Designing a nanobody against a RelE/ParE family toxin

This site poses a mixed chemical problem: greasy side chains on a strand, a helix and a loop lie among charged groups and exposed backbone. A binder must cover the nonpolar surface without leaving buried polar atoms unpaired. The target is a type II toxin-antitoxin system RelE/ParE family toxin from Planctomycetia, and the binder is a nanobody (VHH). All structures and binding outcomes here are computed, with no affinity measurements behind them.

Target sequence: MAHTVIVFPQARADVRRNAEWLRRHFSARSADRWNDGIIAAIQTLANSPERCPQADEADDLGIDLRVLLSGRRPQVFRILFTFDAITVNVHRVRHAAQDRLTEDDI

Starting nanobody: QVQLQESGGGLVQAGGSLRLSCAASGNTSSILATGWYRQAPGKEREFVASIRSDGRINYADSVKGRFTISRDNAKNTVYLQMNSLKPEDTAVYYCAVIVAPDGSTGFGELYWGQGTQVTVSS

This is the structural model for those sequences.
Amino acid sequence: MAHTVIVFPQARADVRRNAEWLRRHFSARSADRWNDGIIAAIQTLANSPERCPQADEADDLGIDLRVLLSGRRPQVFRILFTFDAITVNVHRVRHAAQDRLTEDDI
Amino acid sequence: QVQLQESGGGLVQAGGSLRLSCAASGNTSSILATGWYRQAPGKEREFVASIRSDGRINYADSVKGRFTISRDNAKNTVYLQMNSLKPEDTAVYYCAVIVAPDGSTGFGELYWGQGTQVTVSS
């Protein structure tokens, strides 16, 4: 069943910040390629989001927070989301090397 | 874009019934689904029931057989009939709608009502 994918403002900001960083430190082309890749990865969550494992911090946060990994080393990102019967809600898009999420992050 | 008005909450004895309403106004032609969610004190908001524009209905396991969702298209109103209510059903109930993607991002938007309190006493 296809879910509607909702990307929260903080996740949109996460994506924008990394794309701006890539544009500044590499190129517009690199930023655009990464951006297109992350958007495409997020769109895959419309189908079978339950396939993704729980994030390490899910128990501490008390929610069924899932993770989809996107990209290749050293640019691997954690797409952190929750879902229900009709939506997938993308909370954050964080570089895999960043610290674990806390309640303030979601 | 879309405005939602919930009504029908209140105080009821365990075993009783309530009917919640969610009236939508504004750009309602783009609504893909309407859902009911609830949030009890100290807990995260959780899914209760939904009805899609194509008629597909989903329920959370905790409410199956007790709650019924329905839609009146002429009134742009979705109802949640809640029977055999239990104290654990106590929560603020929220109506939400999912609006069709606007093309450029491919992602949907979620609009929330203000919520209506349901309290079930033992």

Numbering runs sequentially along each chain and follows no antibody scheme. Every mutation is in the binder, and each mutant is compared with its parent, the best design so far.

What's the verdict on G108->A, in CDR3?

Prediction: Unfavourable, with weaker binding. The parent's G108 makes a backbone-to-backbone hydrogen bond with the target's strand residue V5. Alanine loses it and only grazes target T4 through V7. Binder T105 also loses its hydrogen bond to target Q43, although binder E109 gains a salt bridge to target R12. Even a methyl group seems to keep the two backbones from pairing.

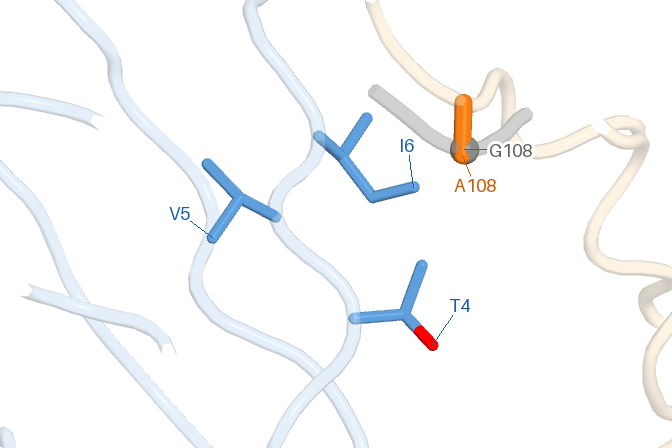
G108->A beside target T4, V5 and I6, with the old side chain gray, the new one orange and target residues blue. These views use one predicted model apiece and draw its polar contacts as dashes; a bond that most other predictions lack is treated as absent in the text.

Say we engineer I98->L into CDR3. Gain, loss, or no real change in binding?

Prediction: A large loss. Binder I98 rests against target T4, I86 and T87, whereas the leucine mutant has no reliable bound model. Leucine is just as greasy but branches one carbon farther from the backbone, so shape may be the problem.

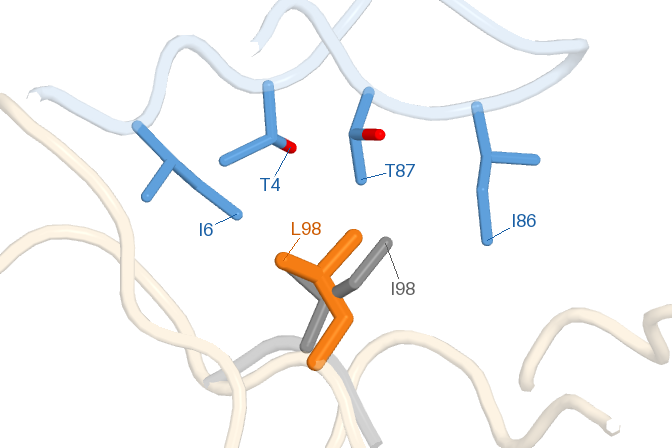
I98->L with target T4, I6, I86 and T87.

Should I prioritize I98->V/S104->P, both in CDR3?

Prediction: Yes; binding rises. Valine keeps contact with target T4 and I86 but gives up T87, while binder A33 and R52 now pack against I86. Position 104 makes no lasting contact as serine or proline. The smaller valine may let the binder settle closer, and proline may stiffen the loop, but their effects cannot be separated. This mutant becomes the parent.

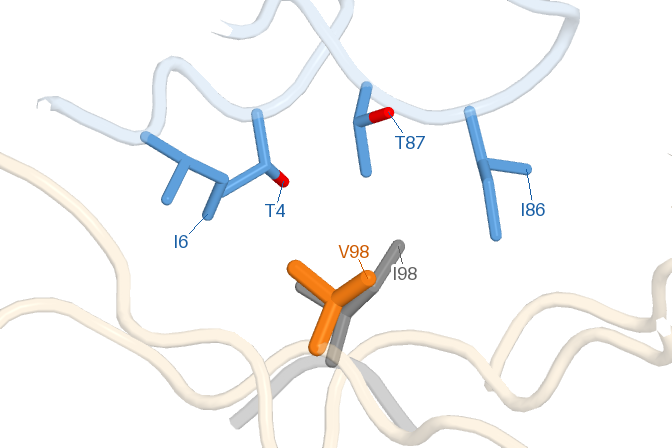
I98->V with target T4, I6, I86 and T87.

Is it correct to say that the CDR3 mutant F107->R/E109->P outperforms the parent?

Prediction: Incorrect; it falls far short. Binder F107 lies between the target's strand (V5, V7) and helix (I39, I42, Q43), while E109 only brushes target I6. The mutant cannot be placed with confidence. Arginine would bring a charge into a greasy groove, and proline could distort the backbone next to G108; either may be responsible.

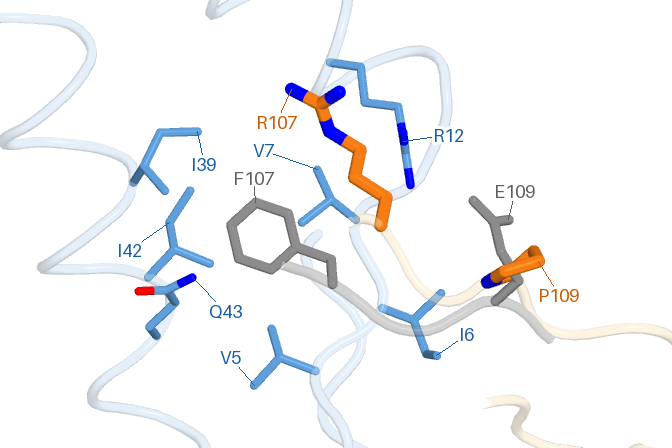
F107->R/E109->P laid onto the parent's pose, with target V5, V7, R12, I39, I42 and Q43.

Before I order T34->K/G108->E, in CDR1 and CDR3, does it hurt binding?

Prediction: Yes, binding suffers badly. Binder T34 has only a glancing contact with target I86, and G108 pairs with target V5. No dependable complex emerges. Since alanine is already unfavourable at 108, glutamate plausibly crowds the strand, though the lysine may contribute.

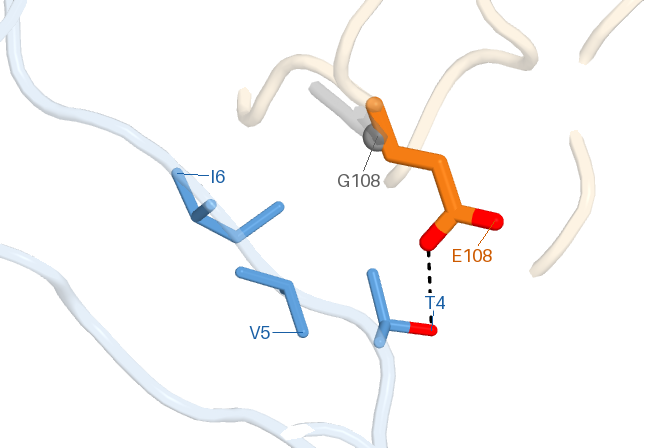
G108->E with target T4, V5 and I6.

What does V98->I/L110->F, in CDR3, do to affinity?

Prediction: Reduces it sharply. Restored isoleucine regains target T87, and phenylalanine reaches T87 while keeping leucine's contact with target I6. Target I86 gains binder F47 as a neighbour but loses A33 and R52. The added bulk may shift how the binder sits on I86, so touching more of T87 need not help.

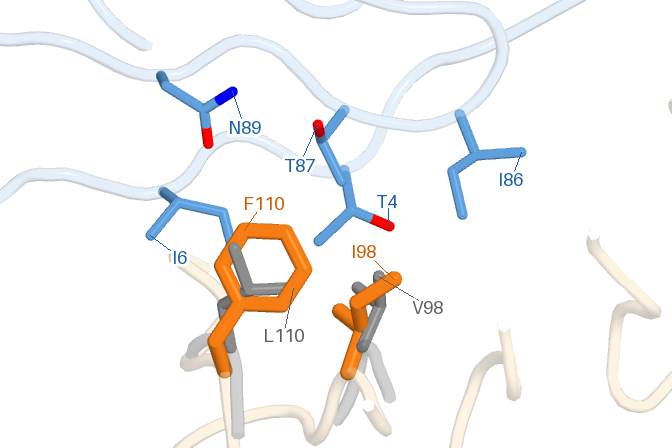
V98->I/L110->F with target T4, I6, I86, T87 and N89.

What's the verdict on F107->H?

Prediction: Very unfavourable, with much weaker binding. Histidine keeps target V7 and packs against and hydrogen-bonds to target R12, but abandons V5, I39, I42 and Q43. Binder E44, in the framework, also loses target I63. This lone mutation suggests that a polar ring and a new hydrogen bond cannot replace phenylalanine's nonpolar fit.

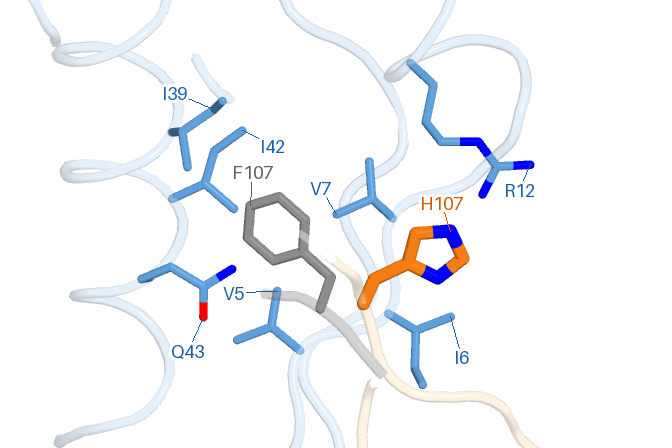
F107->H with target V5, V7, R12, I39, I42 and Q43.

Say we introduce R52->T/V98->E, in CDR2 and CDR3. Gain, loss, or no real change?

Prediction: A heavy loss. The parent's R52 hydrogen-bonds to the backbone of target A2 and A85 and leans on I86, while V98 covers target T4 and I86. The mutant's placement is uncertain. Threonine is probably too short to make arginine's bonds, and glutamate would put a charge against nonpolar surface.

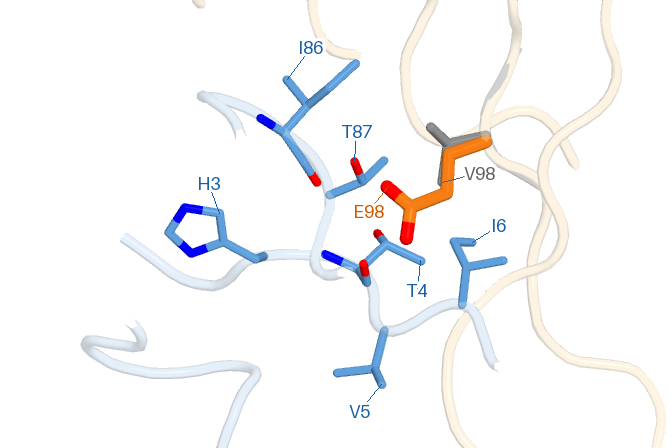
V98->E laid onto the parent's pose, with target T4, I6, I86 and T87.

Should I prioritize R56->P/L110->Y, in CDR2 and CDR3?

Prediction: No; binding falls steeply. Proline gives up the contact between binder R56 and target M1. Tyrosine keeps target I6, packs against T87 and hydrogen-bonds to T87 and N89. Elsewhere, binder A33, Y37 and E44 stop packing against target I86, D84 and I63, respectively. The new bonds apparently fail to repay these losses, and either mutation could cause them.

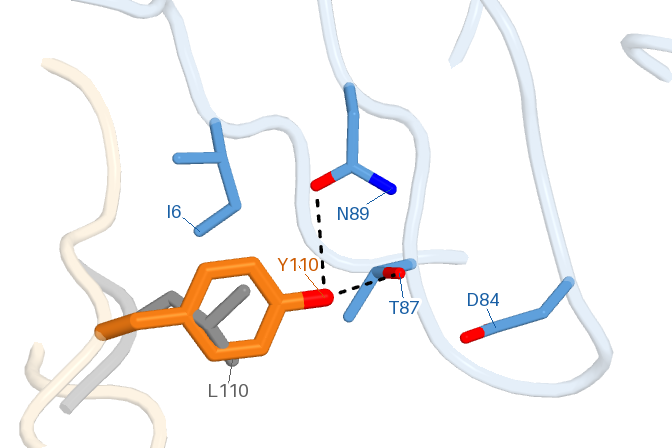
L110->Y with target I6, D84, T87 and N89.

Is it correct that G35->W/F107->Y, in CDR1 and CDR3, beats the parent?

Prediction: Incorrect; it does far worse, with no trustworthy bound arrangement. Binder G35 lies just within reach of target I86, where there may be no room for tryptophan. Tyrosine also adds a hydroxyl to the ring that fills the target's groove, so the cause is unresolved.

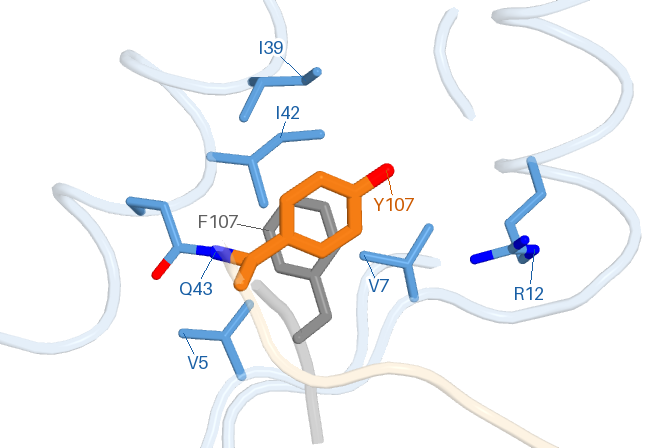
F107->Y with target V5, V7, R12, I39, I42 and Q43.

Before I order T34->D/F107->Y, does it hurt binding?

Prediction: Yes, binding suffers. Aspartate loses threonine's faint contact with target I86. Tyrosine retains target V7, I42 and Q43 but loses V5 and I39. Binder G106 gains a backbone hydrogen bond to Q43, and binder E44 leaves target I63. The hydroxyl may keep the ring from seating fully, although aspartate could share the cost.

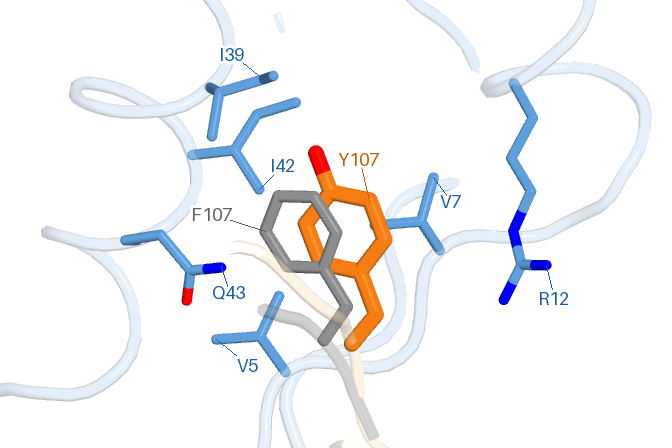
F107->Y with target V5, V7, R12, I39, I42 and Q43.

What does R52->H/G108->H do to affinity?

Prediction: Reduces it greatly, and no convincing complex forms. Both original residues hydrogen-bond to target backbone, R52 at A2 and A85, and G108 at V5. Histidine probably lacks the reach for the first role and is too bulky for the second.

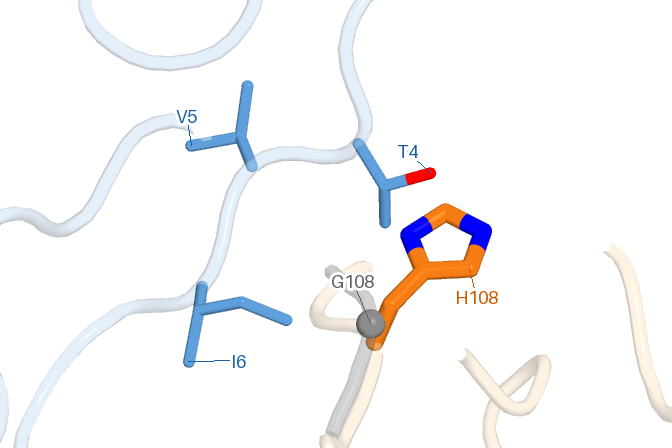
G108->H with target T4, V5 and I6.

What's the verdict on D54->S/N58->D, in CDR2?

Prediction: Favourable; binding improves. Position 54 has no persistent target contact before or after, and aspartate at 58 sits against target A85 as asparagine does. Binder E44 loses target I63. The pair moves a negative charge along CDR2, but the contacts do not explain the gain. This mutant becomes the parent.

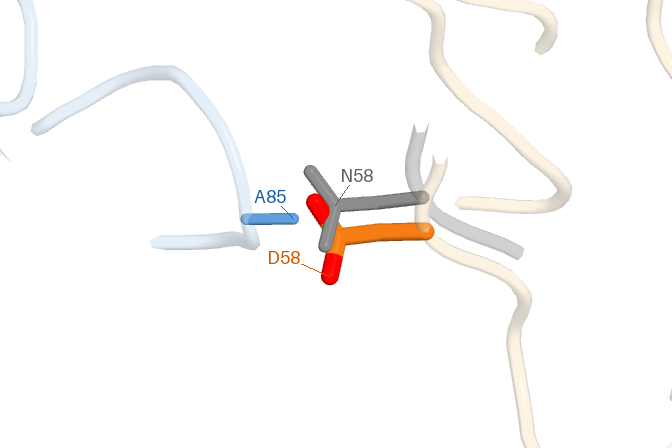
N58->D with target A85.

Say we make L110->F by itself. Gain, loss, or no real change?

Prediction: No real change, so the parent stays. Phenylalanine keeps target I6 and adds T87, which binder V98 now also reaches. The ring is tolerated without benefit. The earlier cost of V98->I/L110->F may therefore lie with isoleucine or the combination, though the parents differ.

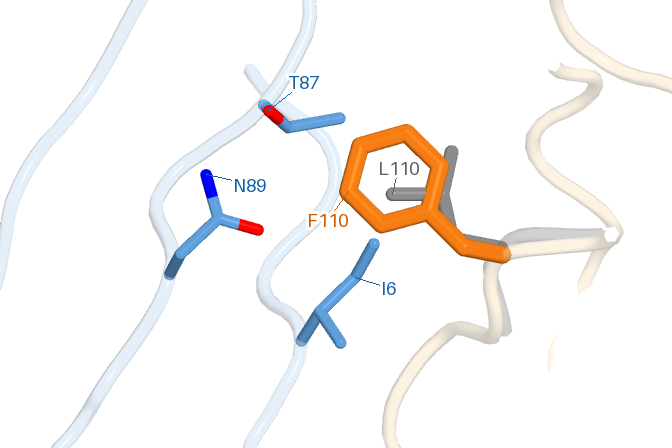
L110->F with target I6, T87 and N89.

Should I prioritize R52->V/T105->Q, in CDR2 and CDR3?

Prediction: No; binding falls. Valine cannot make arginine's hydrogen bonds to target A2 and A85 and scarcely reaches I86. Glutamine only skims target I39 and Q43, without the backbone hydrogen bond from binder T105 to Q43. Losing polar anchors in both loops probably explains the decline, in unknown shares.

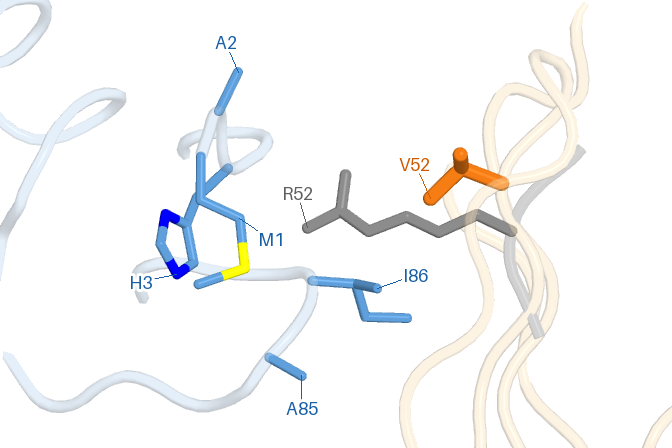
R52->V with target M1, A2, H3, A85 and I86.

Is it correct that L110->S outperforms the parent?

Prediction: Correct; it binds better. Serine gives up most of leucine's contact with target I6, and binder V98 trades target I86 for T87. That packing on I6 appears dispensable. A small polar side chain may let CDR3 settle more easily, though the contacts alone do not establish why. The mutation is kept.

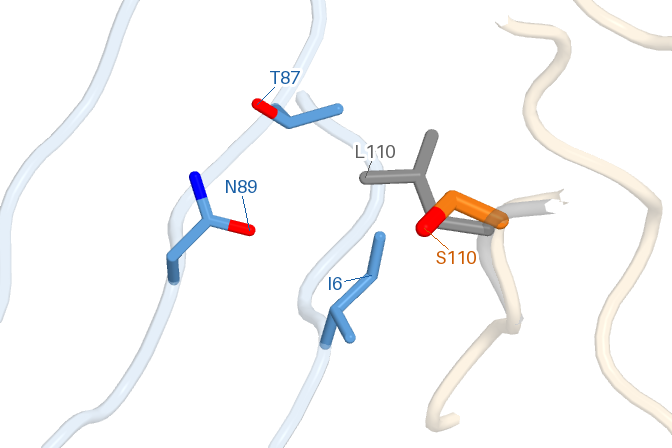
L110->S with target I6, T87 and N89.

The best design overall carries D54->S/N58->D/I98->V/S104->P/L110->S. It is predicted to bind far better than the starting nanobody, with a confidently modelled interface.

Final sequence: QVQLQESGGGLVQAGGSLRLSCAASGNTSSILATGWYRQAPGKEREFVASIRSSGRIDYADSVKGRFTISRDNAKNTVYLQMNSLKPEDTAVYYCAVVVAPDGPTGFGESYWGQGTQVTVSS

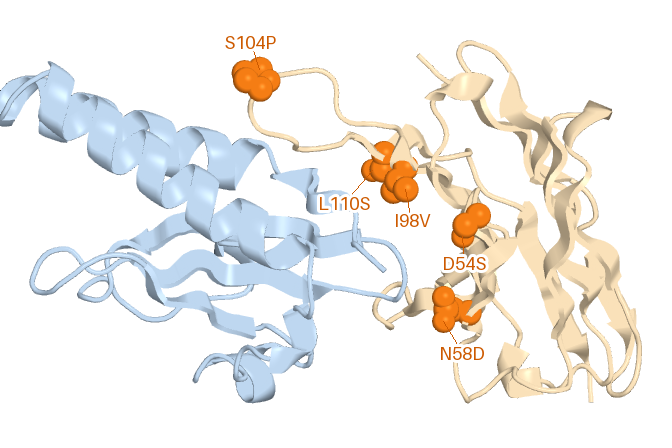
The whole final complex, with the target pale blue, the binder pale orange and side chains that differ from the start as orange spheres.

For this target, the predictions favor a nonpolar ring, binder F107, in the groove formed by target V5, V7, I39, I42 and Q43. Next to it they favor glycine at 108, whose backbone pairs with target V5, and a compact, beta-branched valine at 98 against target T4 and T87. They also favor keeping the long hydrogen-bond donor R52, which reaches the backbone of target A2 and A85, although it is never mutated alone.

In the final model, binder A33, S50 and R52 cover target I86, while Y37, F47 and D58 meet the target's D84 and A85. Binder T105 hydrogen-bonds through its backbone to target Q43, and E109 forms a salt bridge with target R12. At binder position 110, serine is predicted to do better than leucine or phenylalanine.

The predictions argue against polar or charged replacements at 107, a side chain at 108, and leucine or charge at 98, with the firmest evidence coming from the single mutants. They also discourage adding contacts at the edge of the site at the expense of those at its centre.